The target is an endonuclease domain-containing protein from Bacteroidia.

Target sequence: MKYSEIKARASELRKNQTPSEKLLWQNLRKHKLIGKKFLRQHPIVYESRGNEHFFFVPDFYCAQVKLAVELDGKIHEKTIERDTHRDSILNSMGIRIVRINNEELMDMDSVLKRIELALKQ

Starting nanobody, numbered sequentially along its chain: QVQLQESGGGSVQPGGSLTLSCAASGYTSDDWYVGWFRQAPGKENEGVAAIFTEDGETTYADSVKGRFTISRDNAKDTVYLRMNSLKPEDTAIYYCASVDLNLPRPRSFQYWGQGTQVTVSS

Co-folded model of the target and the binder:
Amino acid sequence: MKYSEIKARASELRKNQTPSEKLLWQNLRKHKLIGKKFLRQHPIVYESRGNEHFFFVPDFYCAQVKLAVELDGKIHEKTIERDTHRDSILNSMGIRIVRINNEELMDMDSVLKRIELALKQ
Amino acid sequence: QVQLQESGGGSVQPGGSLTLSCAASGYTSDDWYVGWFRQAPGKENEGVAAIFTEDGETTYADSVKGRFTISRDNAKDTVYLRMNSLKPEDTAIYYCASVDLNLPRPRSFQYWGQGTQVTVSS
Repeated sequence: MKYSEIKARASELRKNQTPSEKLLWQNLRKHKLIGKKFLRQHPIVYESRGNEHFFFVPDFYCAQVKLAVELDGKIHEKTIERDTHRDSILNSMGIRIVRINNEELMDMDSVLKRIELALKQ
Repeated sequence: QVQLQESGGGSVQPGGSLTLSCAASGYTSDDWYVGWFRQAPGKENEGVAAIFTEDGETTYADSVKGRFTISRDNAKDTVYLRMNSLKPEDTAIYYCASVDLNLPRPRSFQYWGQGTQVTVSS
């Protein structure tokens, strides 16, 4: 994908926030979780071939500690093999990923504790 | 100010069905996360199902998938839990809870109903 298309896609994702993204974002925004800054839908290019770029757009990203947070629905379980390959590349870049299933949002305190522990590593 | 009222509880035999209702009053916005929780005697409260009122996205605990259906009627500020194929282990007090997604920190469910008893016994 060309870089301009990546920027347009990321901007569209920020505008079309899902309620699950909104619920978690309201707890992360404005440095609310141990003073860390999170970005929404921040594209990370992990591979480039000429002017074609392969990118990862986590739902939330803390650049200070290179921590990505993704909200996963049940449908995304069927893409584990693809996510595993991408995750290997991201880990080699020092980026860690915490995945939160939407069902876990019924216990937000537990979700925030998982993210906080990851931020402290 | 916001109040949640559960109804529809009762006693049924195994394999039976019930539909619970959670009627809200006092909502001042239209973007809520609403969940059903249950507590059996001597056990911790557990989440059963939840719905986002804005787009209708739902989630379910594994123990109820395929048997329970959560739905909403935004015109009535009411959320329903249709429970089919009920089992004795579904016996519990069922609570409705909600949180406004427009709060600065919607960390916990802010409002809770009084609970409605569901009993499944042969």

All structures here are computed, as is every verdict on whether a change strengthens, weakens or preserves binding; none is measured.

The first mutant has asparagine in place of Arg107, a CDR3 residue that forms a salt bridge with the target's Asp109 and lies against its Leu112. Predicted binding is much weaker than for the starting design, which remains the parent. The mutant cannot be placed reliably on the target, probably because asparagine has neither the charge to pair with aspartate nor the length to cover the leucine.

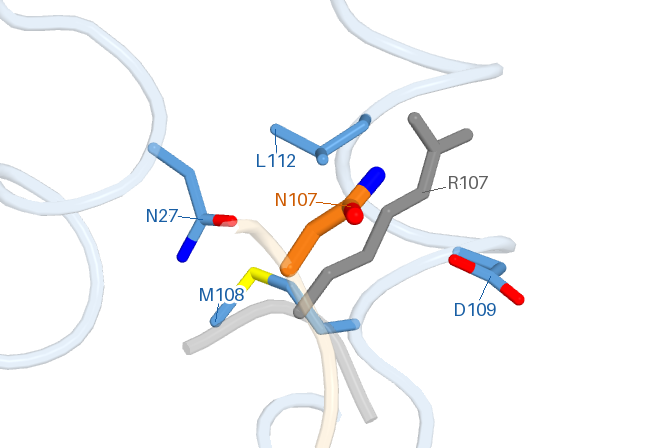
Asparagine in place of Arg107 near target Asn27, Met108, Asp109 and Leu112, with the old side chain gray, the new one orange and the target's residues blue. Dashes in these pictures mark polar contacts in a single prediction; the text counts only contacts that most of the models share.

Next comes isoleucine in place of Pro106 in CDR3. The proline rests against target Leu23 and Gln26, and its backbone hydrogen-bonds to Asn27. This mutant comes out ahead in the prediction and becomes the parent. Isoleucine keeps those contacts, and the binder's Arg107 gains a backbone-to-backbone hydrogen bond with target Asp109, although a salt bridge to target Glu103 and a contact with Pro19 disappear. Removing the proline ring may let the loop settle more closely while still offering Leu23 a nonpolar partner.

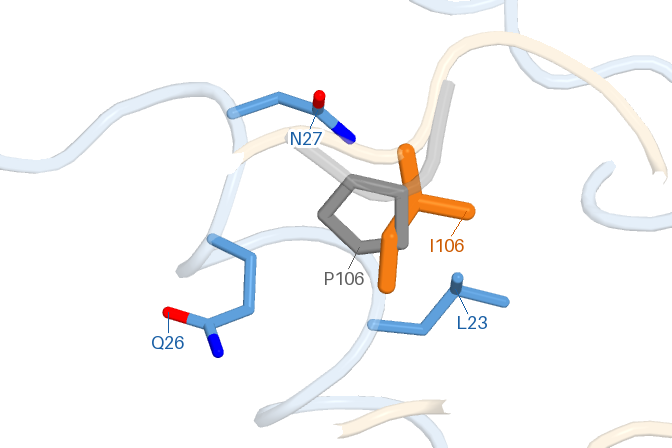
Isoleucine in place of Pro106, with target Leu23, Gln26 and Asn27.

Asparagine in place of Arg107 is tried on this parent, where arginine holds target Asp109 through both side chain and backbone and touches Leu112. The change is expected to hurt badly. No dependable binding mode emerges, suggesting that Ile106 cannot compensate for the missing arginine.

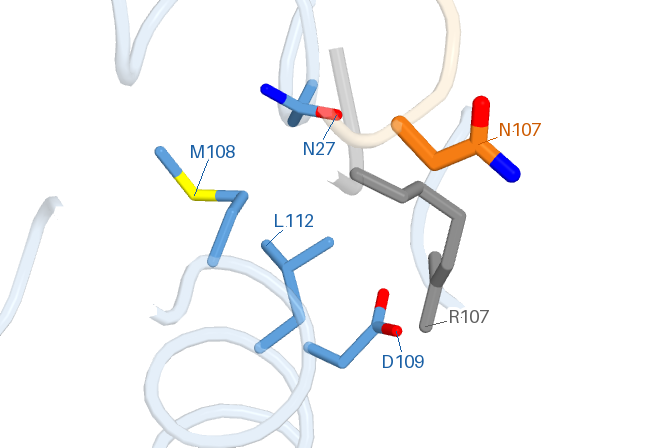
Asparagine in place of Arg107, with target Asn27, Met108, Asp109 and Leu112.

A double mutant puts tyrosine in place of Ala50 in CDR2 and tryptophan in place of Phe109 in CDR3. Both original residues touch target Met106. The pair comes out far behind in the prediction, with the binder's position uncertain. Two larger side chains may crowd the methionine, but neither can be blamed individually.

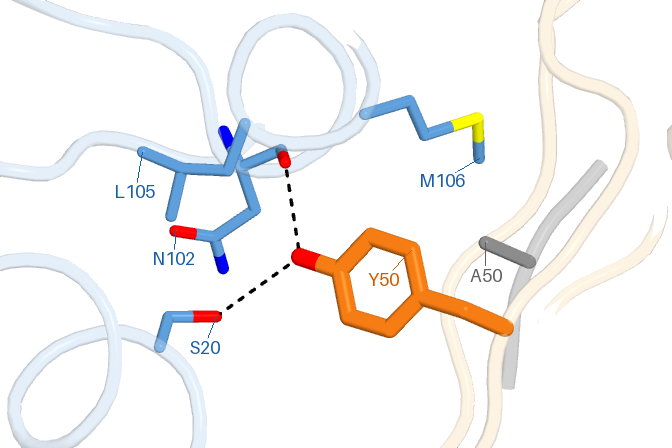
Tyrosine in place of Ala50, with target Ser20, Asn102, Leu105 and Met106.

Phenylalanine in place of Tyr33 is then combined with asparagine in place of Arg107. The CDR1 tyrosine lies against target Leu23, Leu105 and Met106, while the arginine engages Asp109 and Leu112. Predicted binding is weaker, and the parent stays. Phenylalanine keeps the tyrosine's contacts, but Asn107 makes only a backbone hydrogen bond to target Asn27. The deficit is smaller than with asparagine alone, so phenylalanine may partly offset the lost salt bridge.

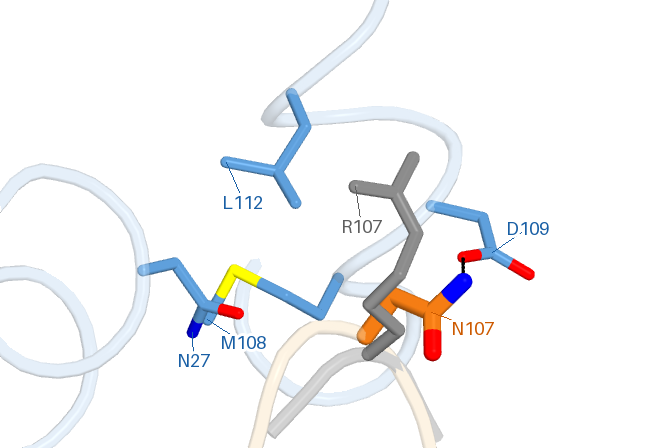
Asparagine in place of Arg107, with target Asn27, Met108, Asp109 and Leu112.

Glutamate in place of Arg107 reverses the charge of the residue that meets target Asp109 and Leu112. The mutant falls far behind in the prediction. Glutamate finds no lasting partner, and the binder loses hydrogen bonds to target Lys22 and Lys32 while forming others elsewhere. Repulsion from Asp109 probably adds to the cost of removing arginine.

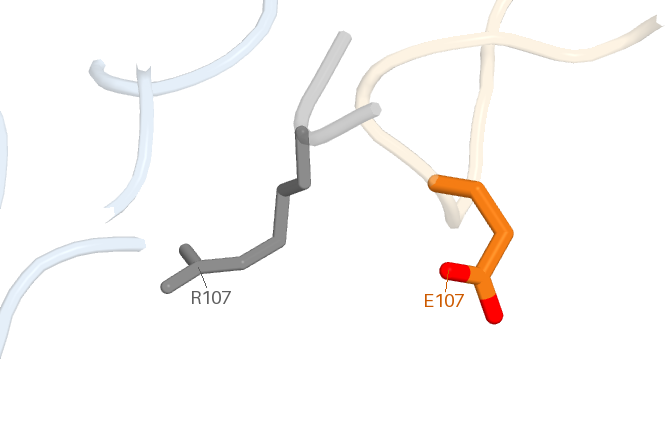
Glutamate in place of Arg107, with the old binder laid onto the new pose and no target residue close enough to draw.

Another mutant pairs serine in place of Pro104 with asparagine in place of Arg107. The backbone of this CDR3 proline hydrogen-bonds to target Lys32, and the arginine again contacts Asp109 and Leu112. The combination is expected to hurt greatly, and it yields no trustworthy complex. Since the asparagine does comparable damage alone, little can be inferred about serine.

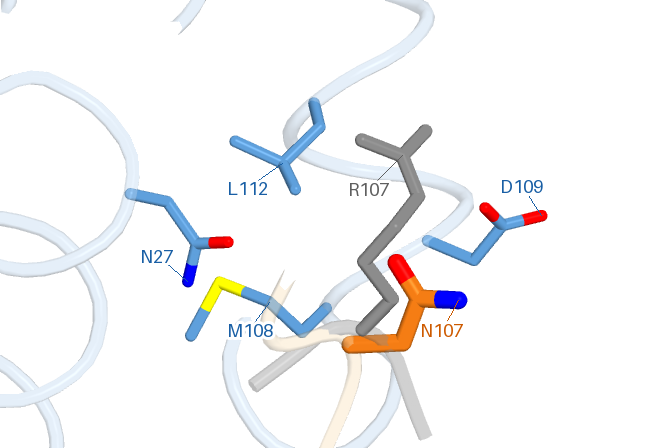
Asparagine in place of Arg107, with target Asn27, Met108, Asp109 and Leu112.

Phenylalanine in place of Tyr33 and serine in place of Pro104 are now tested together. The tyrosine touches target Leu23, Leu105 and Met106, and the proline's backbone bonds to Lys32. Predicted binding is stronger, so both changes pass into a new parent. These contacts all survive, while target Glu103 gains a backbone hydrogen bond from the binder's Thr59 and a salt bridge with its Lys65. Shedding a hydroxyl may suit the nonpolar patch, and serine may relax the loop, but their contributions cannot be separated.

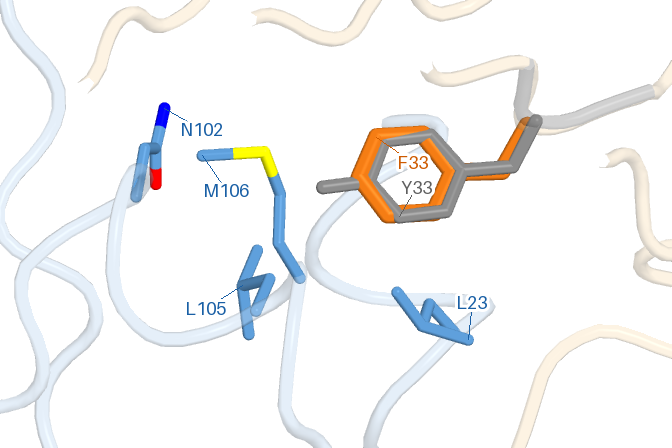
Phenylalanine in place of Tyr33, with target Leu23, Asn102, Leu105 and Met106.

Leucine in place of Ala50 enlarges a side chain that touches target Met106. Predicted binding is far weaker, and the complex is poorly defined. Leucine would normally suit a methionine neighbor, so lack of room is the likely problem.

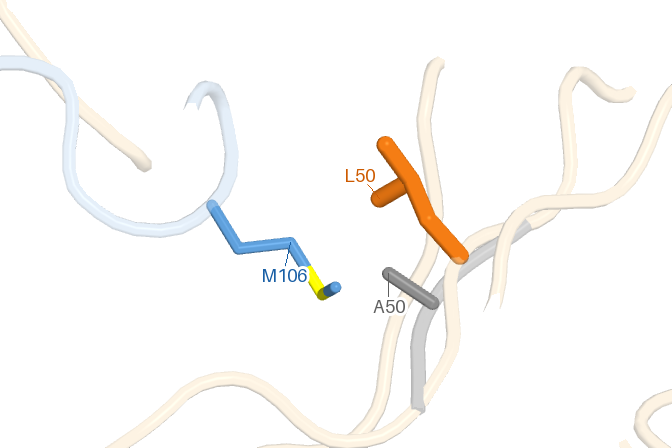
Leucine in place of Ala50, with target Met106.

Asparagine in place of Arg107 is also tried on the current parent, whose arginine forms salt bridges with target Asp109 and Glu116, bonds to the Asp109 backbone and touches Leu112. The prediction puts this mutant far behind. Asparagine merely grazes target Asn27, Met108 and Asp109, and nearby CDR3 contacts with Gln26 and Lys32 vanish. The arginine thus seems to anchor its neighbors too.

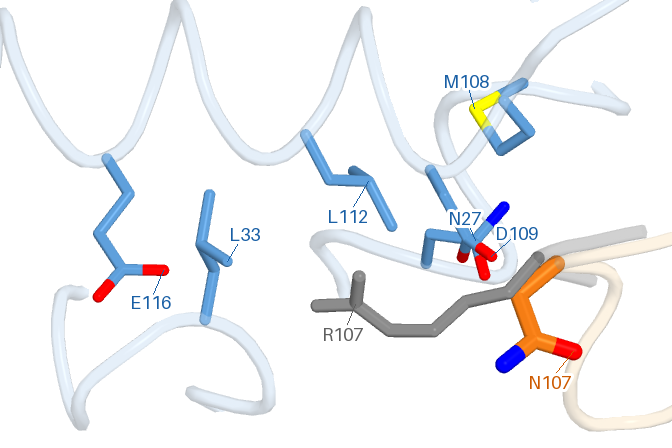
Asparagine in place of Arg107, with target Asn27, Leu33, Met108, Asp109, Leu112 and Glu116.

Tyrosine in place of Phe52 adds a hydroxyl to a CDR2 ring that sits against target Pro19, Ser20 and Leu23. This is expected to hurt severely, and no reliable placement is found. The hydroxyl may lack space, or be buried without a hydrogen-bonding partner.

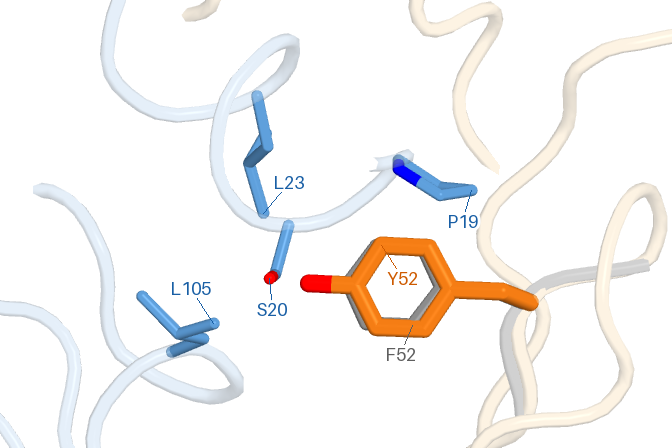
Tyrosine in place of Phe52, laid onto the earlier design's pose, with target Pro19, Ser20, Leu23 and Leu105.

Lysine in place of Ala50 puts a long, charged side chain where a methyl group meets target Met106. The mutant comes out far behind in the prediction, without a credible docking position. Every replacement tried here is larger than alanine, which points to crowding; burying a charge may add to the cost.

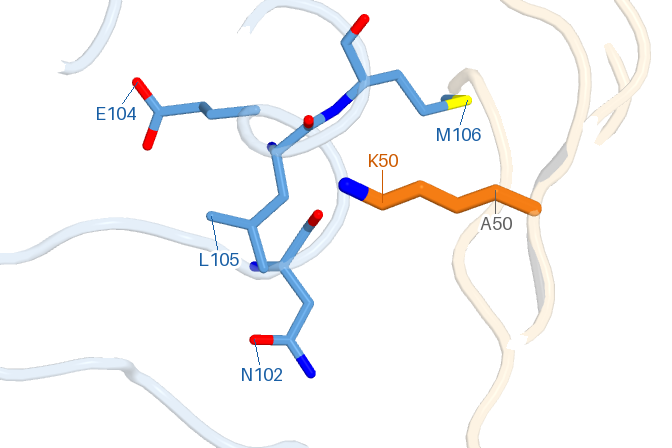
Lysine in place of Ala50, laid onto the earlier design's pose, with target Asn102, Glu104, Leu105 and Met106.

Isoleucine in place of Phe109 alters another binder residue touching target Met106. Predicted binding is much weaker, and the binder's placement becomes uncertain. A flat aromatic ring may fit the methionine, or support CDR3, in a way that a smaller, branched side chain cannot.

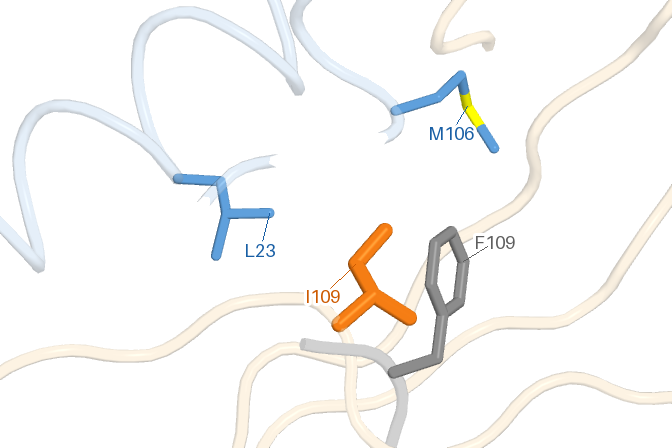
Isoleucine in place of Phe109, with target Leu23 and Met106.

Serine in place of the binder's Asn102 shortens a CDR3 residue that hydrogen-bonds to target Lys22. The change is expected to hurt considerably. Serine makes no persistent contact, and its neighbors Leu101 and Leu103 lose their hold on target Lys22 and Gln26, respectively. It is probably too short to replace the amide, leaving this stretch of loop less secure.

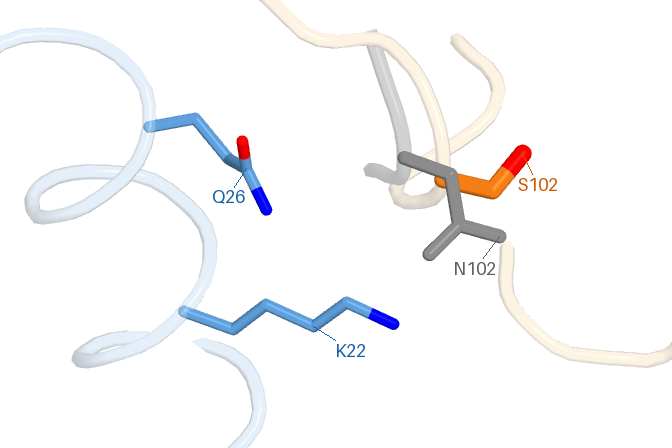
Serine in place of the binder's Asn102, with target Lys22 and Gln26.

Glutamine in place of Asp31 removes the charge from a CDR1 residue that forms a salt bridge with target Lys22. This mutant comes out ahead in the prediction and becomes the parent. Glutamine hydrogen-bonds to the same lysine. The contacts alone do not explain the gain, though a longer, neutral side chain may reach more comfortably and cost less to draw out of water.

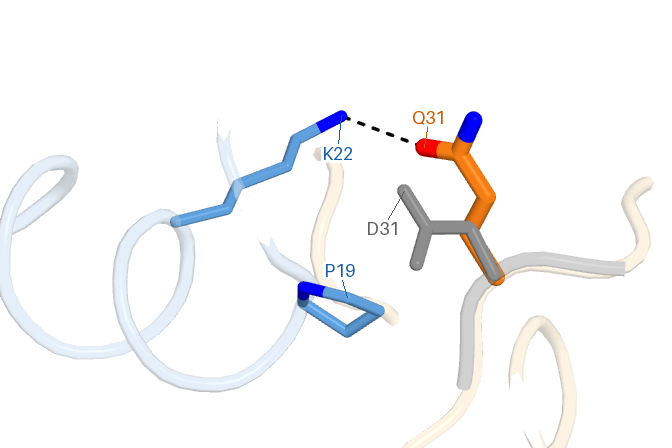
Glutamine in place of Asp31, with target Pro19 and Lys22.

The best design overall carries Gln31, Phe33, Ser104 and Ile106. Its interface is modelled with confidence, and its predicted binding is far stronger than that of the starting nanobody.

Final sequence: QVQLQESGGGSVQPGGSLTLSCAASGYTSDQWFVGWFRQAPGKENEGVAAIFTEDGETTYADSVKGRFTISRDNAKDTVYLRMNSLKPEDTAIYYCASVDLNLSRIRSFQYWGQGTQVTVSS

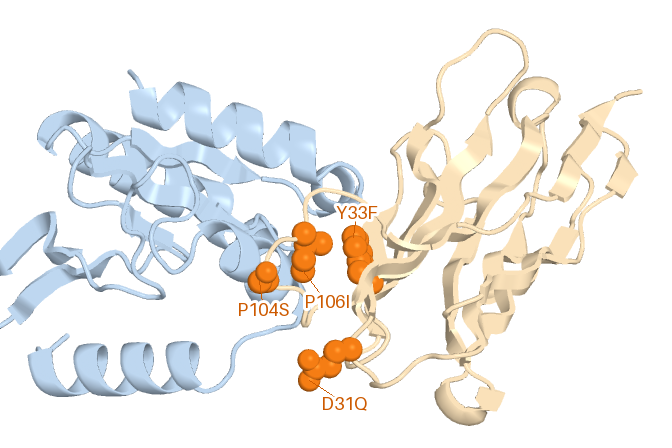
The whole final complex, with the target pale blue, the binder pale orange and side chains that differ from the start shown as orange spheres.

The predictions favor a binder that covers the target's nonpolar Pro19, Leu23, Leu105 and Met106 with closely fitted side chains: phenylalanine at binder positions 52 and 109, isoleucine at 106 and little bulk at 50. Phenylalanine at 33 with serine at 104 is favored as a pair. Around this patch, the preferred partners are arginine at binder position 107 for target Asp109 and Leu112, and neutral amides at binder positions 31 and 102 for target Lys22, while the CDR3 backbone bonds to target Gln26, Asn27 and Lys32. The changes to avoid, by these predictions, are a neutral amide or an acid at 107, enlargement at 50, a ring hydroxyl at 52, shortening at 102 and loss of the aromatic ring at 109.